# Shaping a minibinder against a response regulator receiver domain

The starting design is a 94-residue minibinder set against a response regulator receiver domain protein from Planctomycetota.

Target: MSESARKVLILSGDLFFTSSLRSAAESAGFAAEIDAMPNAQRFVPKLASEEYSAVVIDLESPGLDVSKVIEALPAEPRPRTIAFGPHVQVARLEAARQAGCDHVVSRGQISANLATLLTGEA

Starting binder: GRAELTPAEIEEFKRVYAQYPDVPEPPFFQLIYDDETEEPLGLYILDRATGRVYFAPAEEAREYQRFLAEVDLTDDAALDAALDRLVARARARQ

Folding the sequences together gives this model.
């Protein structure tokens, strides 16, 4: 079998935090691409034309519609989705689960566990 | 945790947004969170018209986070109104 893509798309404009997430992904052996201004016009063609192991979704991204991310995922291979937001934004975290994100975690959780989230079984 | 970005981090903030010239005027603020508590410590605001970056203290950062928790993030008018208010407050401090 061909190797899976070891590339992660990070949809987040949180500059300092995404620097940290990029470092964690790279230490786990992934190349990280950051879209700091995520919108469907930009991420839909990327998801259709490039292979990603995972898409990391910042739920506080202005203009970001999580359902559009889910709809744009290729079927095979399907990137896993890892959504994050502040733990106090319970309704937004739950909406991401309802939209179909594979993992929905707090900022602290993604900061501590990104490598495991990228490499663990679905 | 640290509320203020270094000058190098501020230049990176500007550099990142310069990569998106085809996107309409985006809301440009960066909440700074405490790593352990996830409480907002501050808020950086990029005024794209002037290229200036303003800092708003923790009270305004918390107000903005509460707004984000409740707003439809696809409601451009609500987001623009909040940004205009934050920029106006930041300018008034200078």
């Amino acid at each position: 079998m061909s190797e899976s893509a070891r590339k992660v798309l990070i949809l987040s404009g949180d500059l300092f935090f995404t620097s940290s997430l990029r470092s964690a992904a790279e230490s786990a052996g992934f190349a990280a691409e950051i879209d700091a201004m995520p919108n469907a016009q930009r991420f839909v063609p990327k998801l259709a034309s490039e292979e990603y192991s995972a898409v990391v979704i910042d739920l506080e991204s202005p203009g970001l519609d999580v359902s559009k991310v889910i709809e744009a995922l290729p079927a095979e291979p399907r990137p896993r989705t890892i959504a994050f937001g502040p733990h106090v934004q319970v309704a937004r975290l739950e909406a991401a689960r309802q939209a179909g994100c594979d993992h929905v975690v707090s900022r602290g959780q993604i900061s501590a566990n990104l490598a495991t989230l990228l490499t663990g079984e679905a | 945790g640290r509320a203020e970005l270094t000058p190098a981090e501020i230049e990176e903030f500007k550099r990142v947004y310069a990569q998106y010239p085809d996107v309409p005027e985006p809301p440009f603020f960066q909440l700074i969170y405490d790593d352990e508590t996830e409480e907002p410590l501050g808020l950086y605001i990029l005024d794209r018209a002037t290229g200036r970056v303003y800092f708003a203290p923790a009270e305004e950062a918390r107000e903005y986070q509460r707004f984000l928790a409740e707003v439809d993030l696809t409601d451009d008018a609500a987001l623009d109104a909040a940004l205009d208010r934050l920029v106006a407050r930041a300018r008034a401090r200078q």

The binder's first helix lies against target Leu15 and Phe16, and the following loop covers Met37. Its first strand runs past target Asp14 and Glu60 toward a loop that meets His87, while its later helices flank Pro62 and Arg92.

All structures here are predicted, and each verdict on binding is computed from them rather than measured. Every round makes several replacements in the working design, the best so far, so individual explanations are inferences.

## The strand and loop near target Arg107

Does E38R+Q65V+L68F make the binder bind better? No, predicted binding is far worse. Binder Glu38 originally hydrogen-bonds to the backbone of target His87, Arg107 and Gly108, and to the His87 and Ser106 side chains. Arginine probably suits this cluster of donors poorly, but the variant has no reliable pose to inspect.

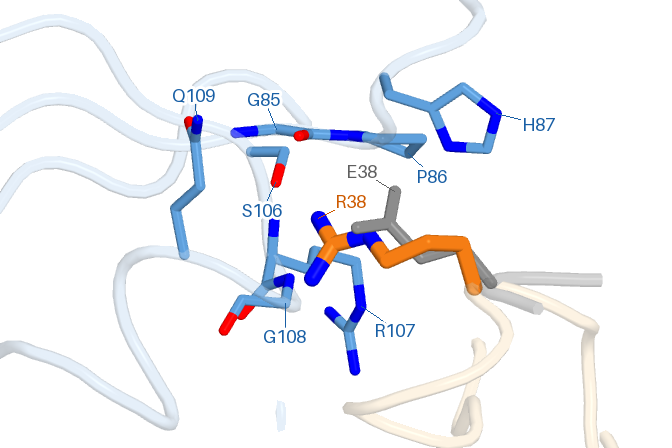
E38R near target His87, Ser106, Arg107 and Gly108, with the variant laid onto the earlier pose (old side chain gray, new orange, target blue). Each close-up shows one of several predicted models, with close polar atoms joined by dashes; some don't hold up in repeat predictions, and the text doesn't count them.

Is Y33D+L68T+A69T an upgrade over the working design? No, it is a large predicted downgrade, again without a trustworthy pose. Binder Tyr33 hydrogen-bonds to target Glu60 and rests against Pro86 and Arg107. Aspartate would remove that ring and bring negative charge toward Glu60, a plausible cause.

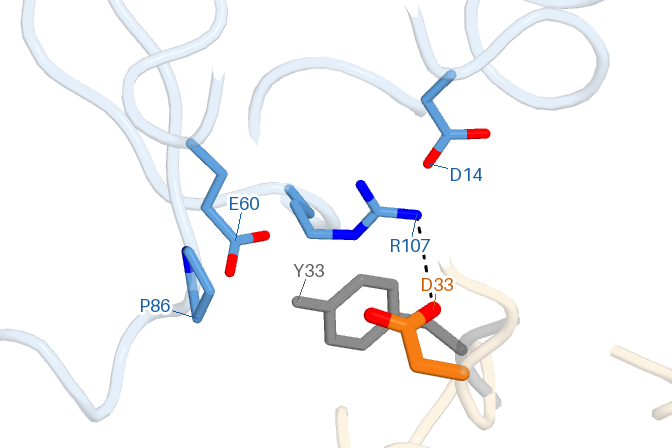
Y33D with target Asp14, Glu60, Pro86 and Arg107.

If E38K+L68M+L73T were made, would binding suffer? Yes, it is predicted to suffer greatly. Binder Lys38 keeps none of glutamate's contacts. Thr73 loses leucine's packing against target Glu60 and Arg92 and its backbone bond to Gly63. The pose shifts, although binder Met68 retains the backbone bond to target Arg92.

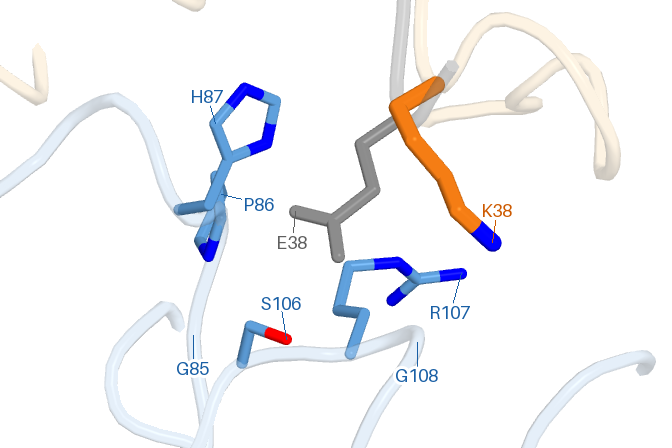
E38K with target His87, Ser106, Arg107 and Gly108.

## Around target Glu60 and Pro62

Is L31I+E70N+D76Y an improvement? Yes, a predicted improvement, and it becomes the working design. Binder Asp76, in the third helix, had no stable contact, whereas Tyr76 lies against target Pro62 and Gly63. Aromatic rings pack well on proline, making this the likeliest contributor. Binder positions 31 and 70 only graze the target before and after.

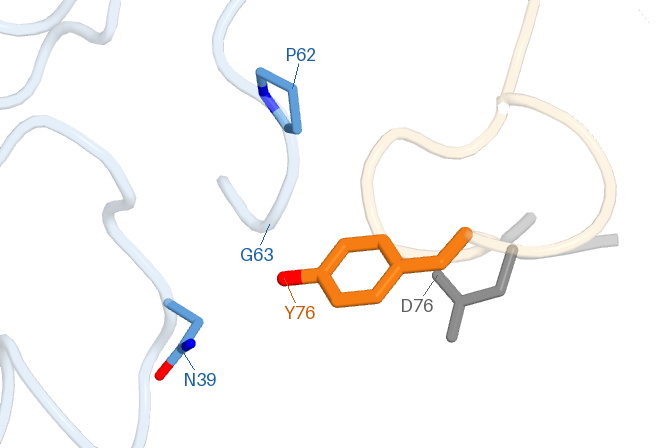
D76Y with target Asn39, Pro62 and Gly63.

How does binding shift, if at all, with P27A+L68F+L79K? The prediction shifts downward. Binder Leu79 covered target Pro62, but Lys79 makes no lasting contact. Phe68 reaches Pro62 while giving up the backbone bond to target Arg92. Either loss could outweigh the new packing.

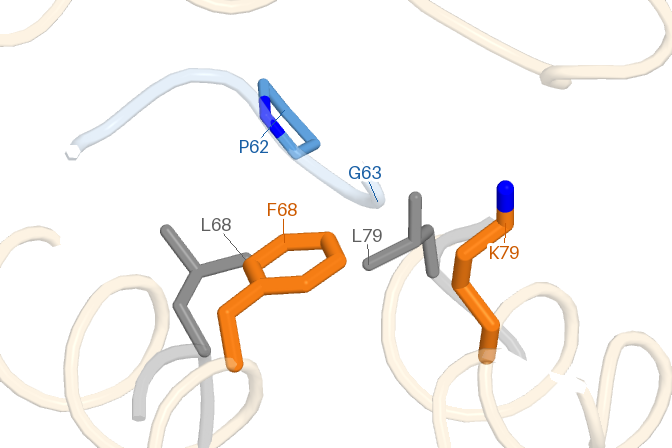
L68F and L79K near target Pro62 and Gly63, with the old binder laid onto the new pose.

Does Y33F+L68E+L73V strengthen binding? No, predicted binding stays about the same, and the working design stands. Binder Phe33 loses the hydrogen bond to target Glu60 but preserves the ring's packing. Val73 touches only target Gly63, while binder Glu68 gains a salt bridge with Arg92. Gains and losses may cancel.

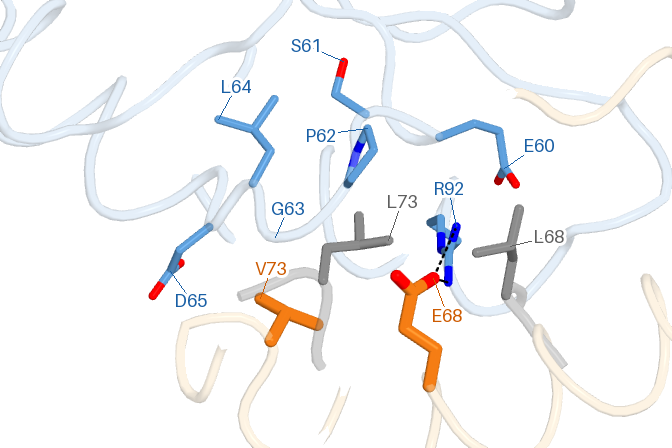
L73V and L68E with target Glu60, Ser61, Pro62, Gly63 and Arg92.

Is F29Y+F55E+L68N an upgrade? Yes, it is a predicted upgrade, and all three are carried forward. Binder Tyr29 keeps its ring on target Pro62 and adds a hydrogen bond to the Glu60 backbone. Binder Asn68 bonds to that backbone too, and adds a side-chain bond to target Arg92. These polar additions plausibly help; position 55 remains out of contact.

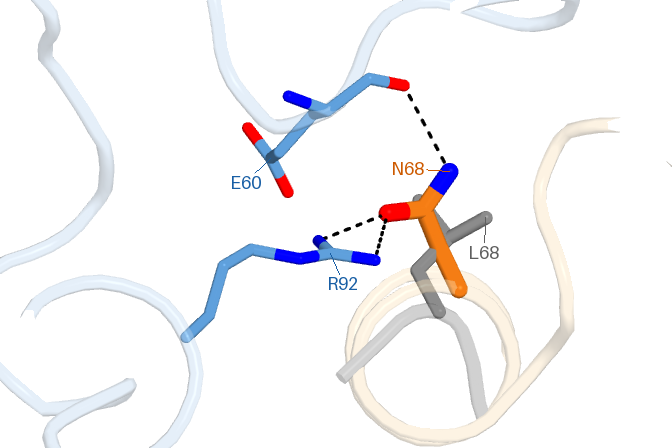
L68N with target Glu60 and Arg92.

## The flanks at target Met37 and Arg92

Would Y20M+A69L+T74A hurt binding? Yes, the predicted loss is large. Binder Met20 still touches target Ala36 and Met37, but lacks tyrosine's hydrogen bond to the Ala36 backbone and its packing against Arg42. Binder position 69 also switches from target Gln89 to Arg92, and position 74 loses a faint contact, so the blame may be shared.

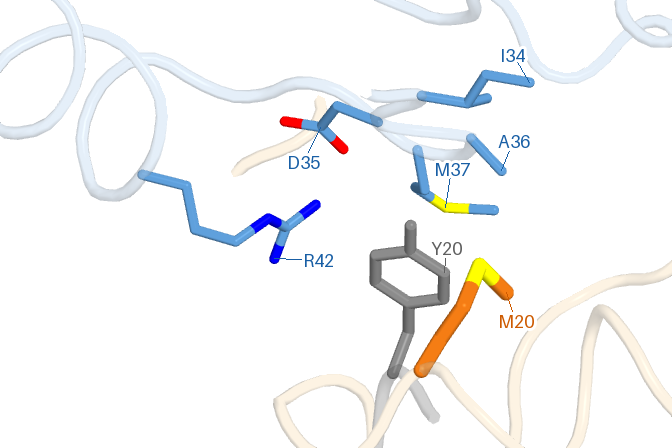
Y20M with target Ala36, Met37 and Arg42.

Is P27Y+E55R+N68M an improvement over the working design? No, it is predicted to be on par and is not kept. Binder positions 27 and 55 stay clear of the target. Met68 retains only the backbone bond to target Arg92, suggesting that asparagine's extra bonds are dispensable, at least in this combination.

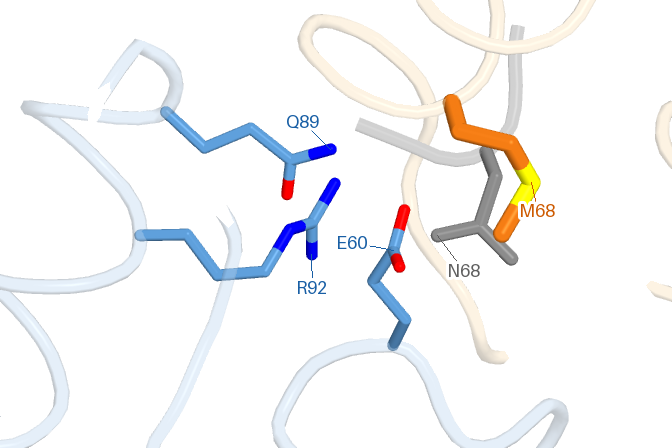
N68M with target Glu60, Gln89 and Arg92.

## Along the first strand and its neighbors

Which way does L5V+E38M+N68G move binding? Sharply downward, in the prediction. Binder Met38 merely touches target Gly108, with glutamate's whole hydrogen-bond network gone. Even an uncharged substitute therefore seems a poor fit. Binder Val5 also largely withdraws from target Phe16, and Gly68 keeps only its backbone bond to Arg92.

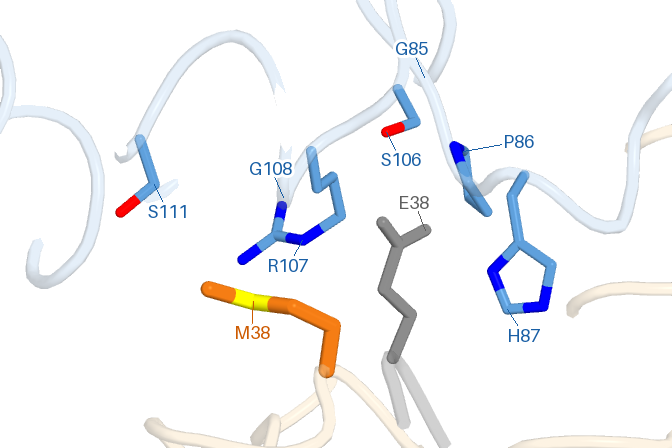
E38M with target His87, Ser106, Arg107 and Gly108.

Does Q30R+Y33F+V71Q make binding better? No, it is predicted to be far worse. Binder Arg30 forms a salt bridge with target Asp14 but loses glutamine's hydrogen bond to the Leu15 backbone. Binder Phe33 now contacts only target Arg107, and position 71 remains peripheral. Y33F appeared earlier in a neutral round, which casts more suspicion on position 30.

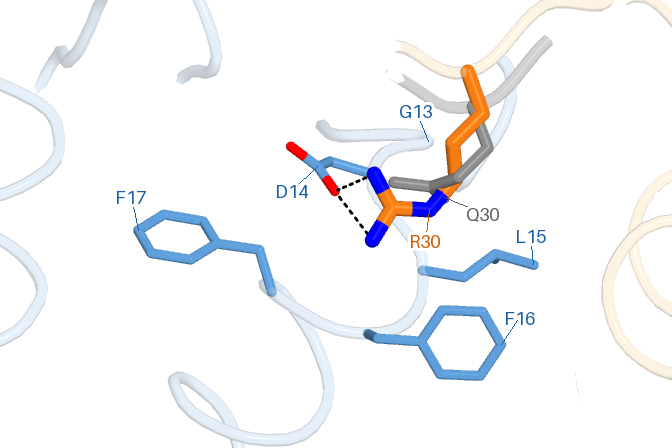
Q30R with target Asp14, Leu15 and Phe16.

Is Y33R+N68M+A69E an upgrade? No, it is a predicted downgrade. Binder Arg33 pairs with target Glu60, but loses the Pro86 packing and sits near the like charge of Arg107. A neutral ring may fit better between these opposite charges. Binder Met68 again drops asparagine's side-chain bonds, while Glu69 still touches target Gln89.

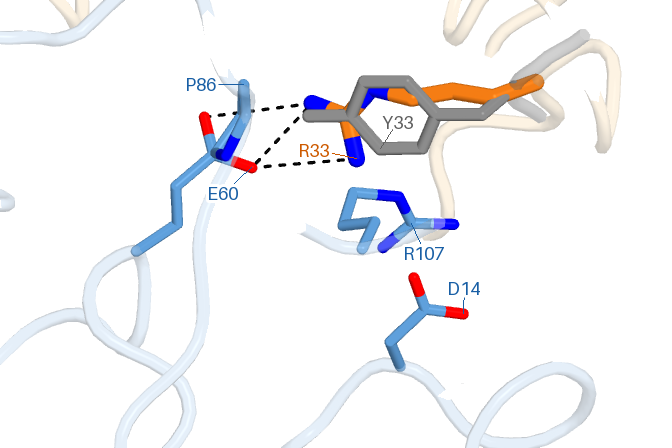
Y33R with target Glu60, Pro86 and Arg107.

Would binding suffer with Y20R+Q30I+L73E? Yes, it is expected to weaken. Binder Arg20 only brushes target Ala36, and Ile30 touches Leu15 and Phe16 without hydrogen bonding. Binder Glu73 trades leucine's contacts with target Glu60, Ser61 and Pro62 for Asn39 and Ala40. With three sites disturbed, no single cause stands out.

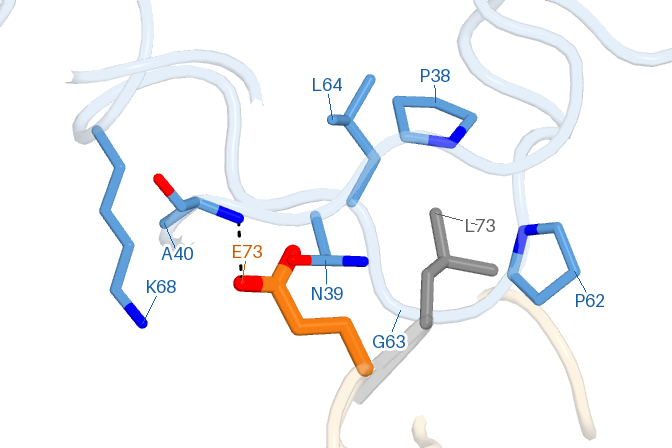
L73E near target Asn39, Ala40, Pro62 and Gly63, with the old binder laid onto the new pose.

Is L5I+Y20D+Q30K an improvement? No, it is a large predicted step backward. Binder Ile5 keeps its contact with target Phe16. Binder Asp20 and Lys30 gain salt bridges with target Arg42 and Asp14, respectively, but lose the bonds to the Ala36 and Leu15 backbones. Exposed charge pairs may be poor compensation for those bonds and tyrosine's packing.

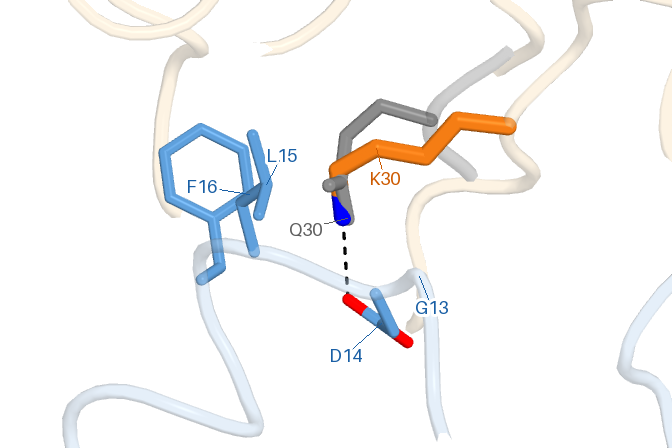
Q30K with target Asp14, Leu15 and Phe16.

How does binding shift with Q30M+T37N+N68W? It is predicted to fall steeply. Binder Met30 rests against target Leu15 and Phe16 but forms none of glutamine's hydrogen bonds. Binder Trp68 exchanges its side-chain bonds for packing on target Pro62, and position 37 still just skims His87. Every substitute for Gln30 has lost the bond to target Leu15, a possible common cause.

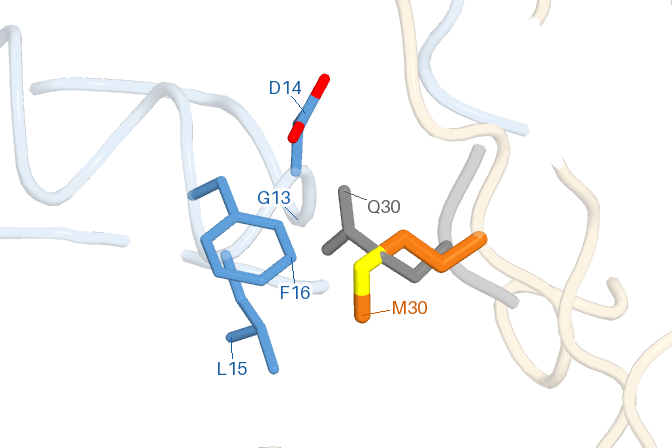
Q30M with target Gly13, Asp14, Leu15 and Phe16.

Does P27H+I31M+L79I make the binder bind better? Yes, predicted binding goes up, and this becomes the working design. Binder Ile79 preserves the packing on target Pro62, His27 makes no stable contact, and Met31 only grazes Asp14. Binder Gln30 trades target Asp14 for the Gly13 backbone, and binder Tyr17 gains a bond to the Ala36 backbone. Those shifts also occurred in a neutral round, so the contacts do not clearly explain the gain.

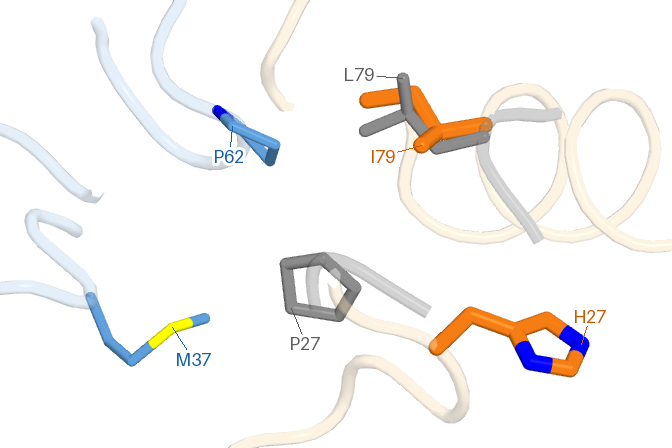
L79I and P27H with target Met37 and Pro62.

## What this target wants

The best design carries P27H+F29Y+L31M+F55E+L68N+E70N+D76Y+L79I. It has a confidently modelled interface and is predicted to bind far better than the starting design.

Final binder: GRAELTPAEIEEFKRVYAQYPDVPEPHFYQMIYDDETEEPLGLYILDRATGRVYEAPAEEAREYQRFNANVDLTDYAAIDAALDRLVARARARQ

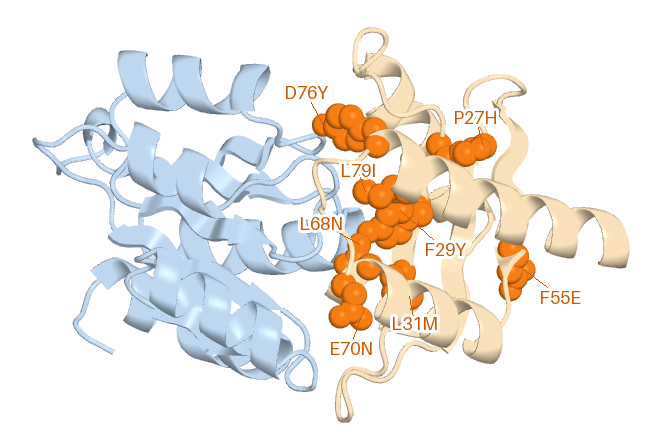
The final complex, with the target pale blue, the binder pale orange and side chains that differ from the start as orange spheres.

The predictions favor binder side chains that hydrogen-bond to the target's backbone: Glu38 at His87, Arg107 and Gly108, Gln30 at Gly13 and Leu15, and Tyr20 at Ala36. Every round replacing one of these three fares worse, though always with other replacements alongside.

They also favor an aromatic ring at binder position 33 and nonpolar cover around target Pro62 from binder Tyr29, Leu73, Tyr76 and a leucine or isoleucine at 79. Binder position 68 is more forgiving, with asparagine, methionine and glutamate all appearing in variants that hold or improve. The unchanged first helix supplies packing against target Leu15 and Phe16.

The predictions disfavor positive or nonpolar substitutes for binder Glu38, charges at positions 33, 73 and 79, and salt bridges at 20 or 30 gained at the cost of hydrogen bonds to the target's backbone.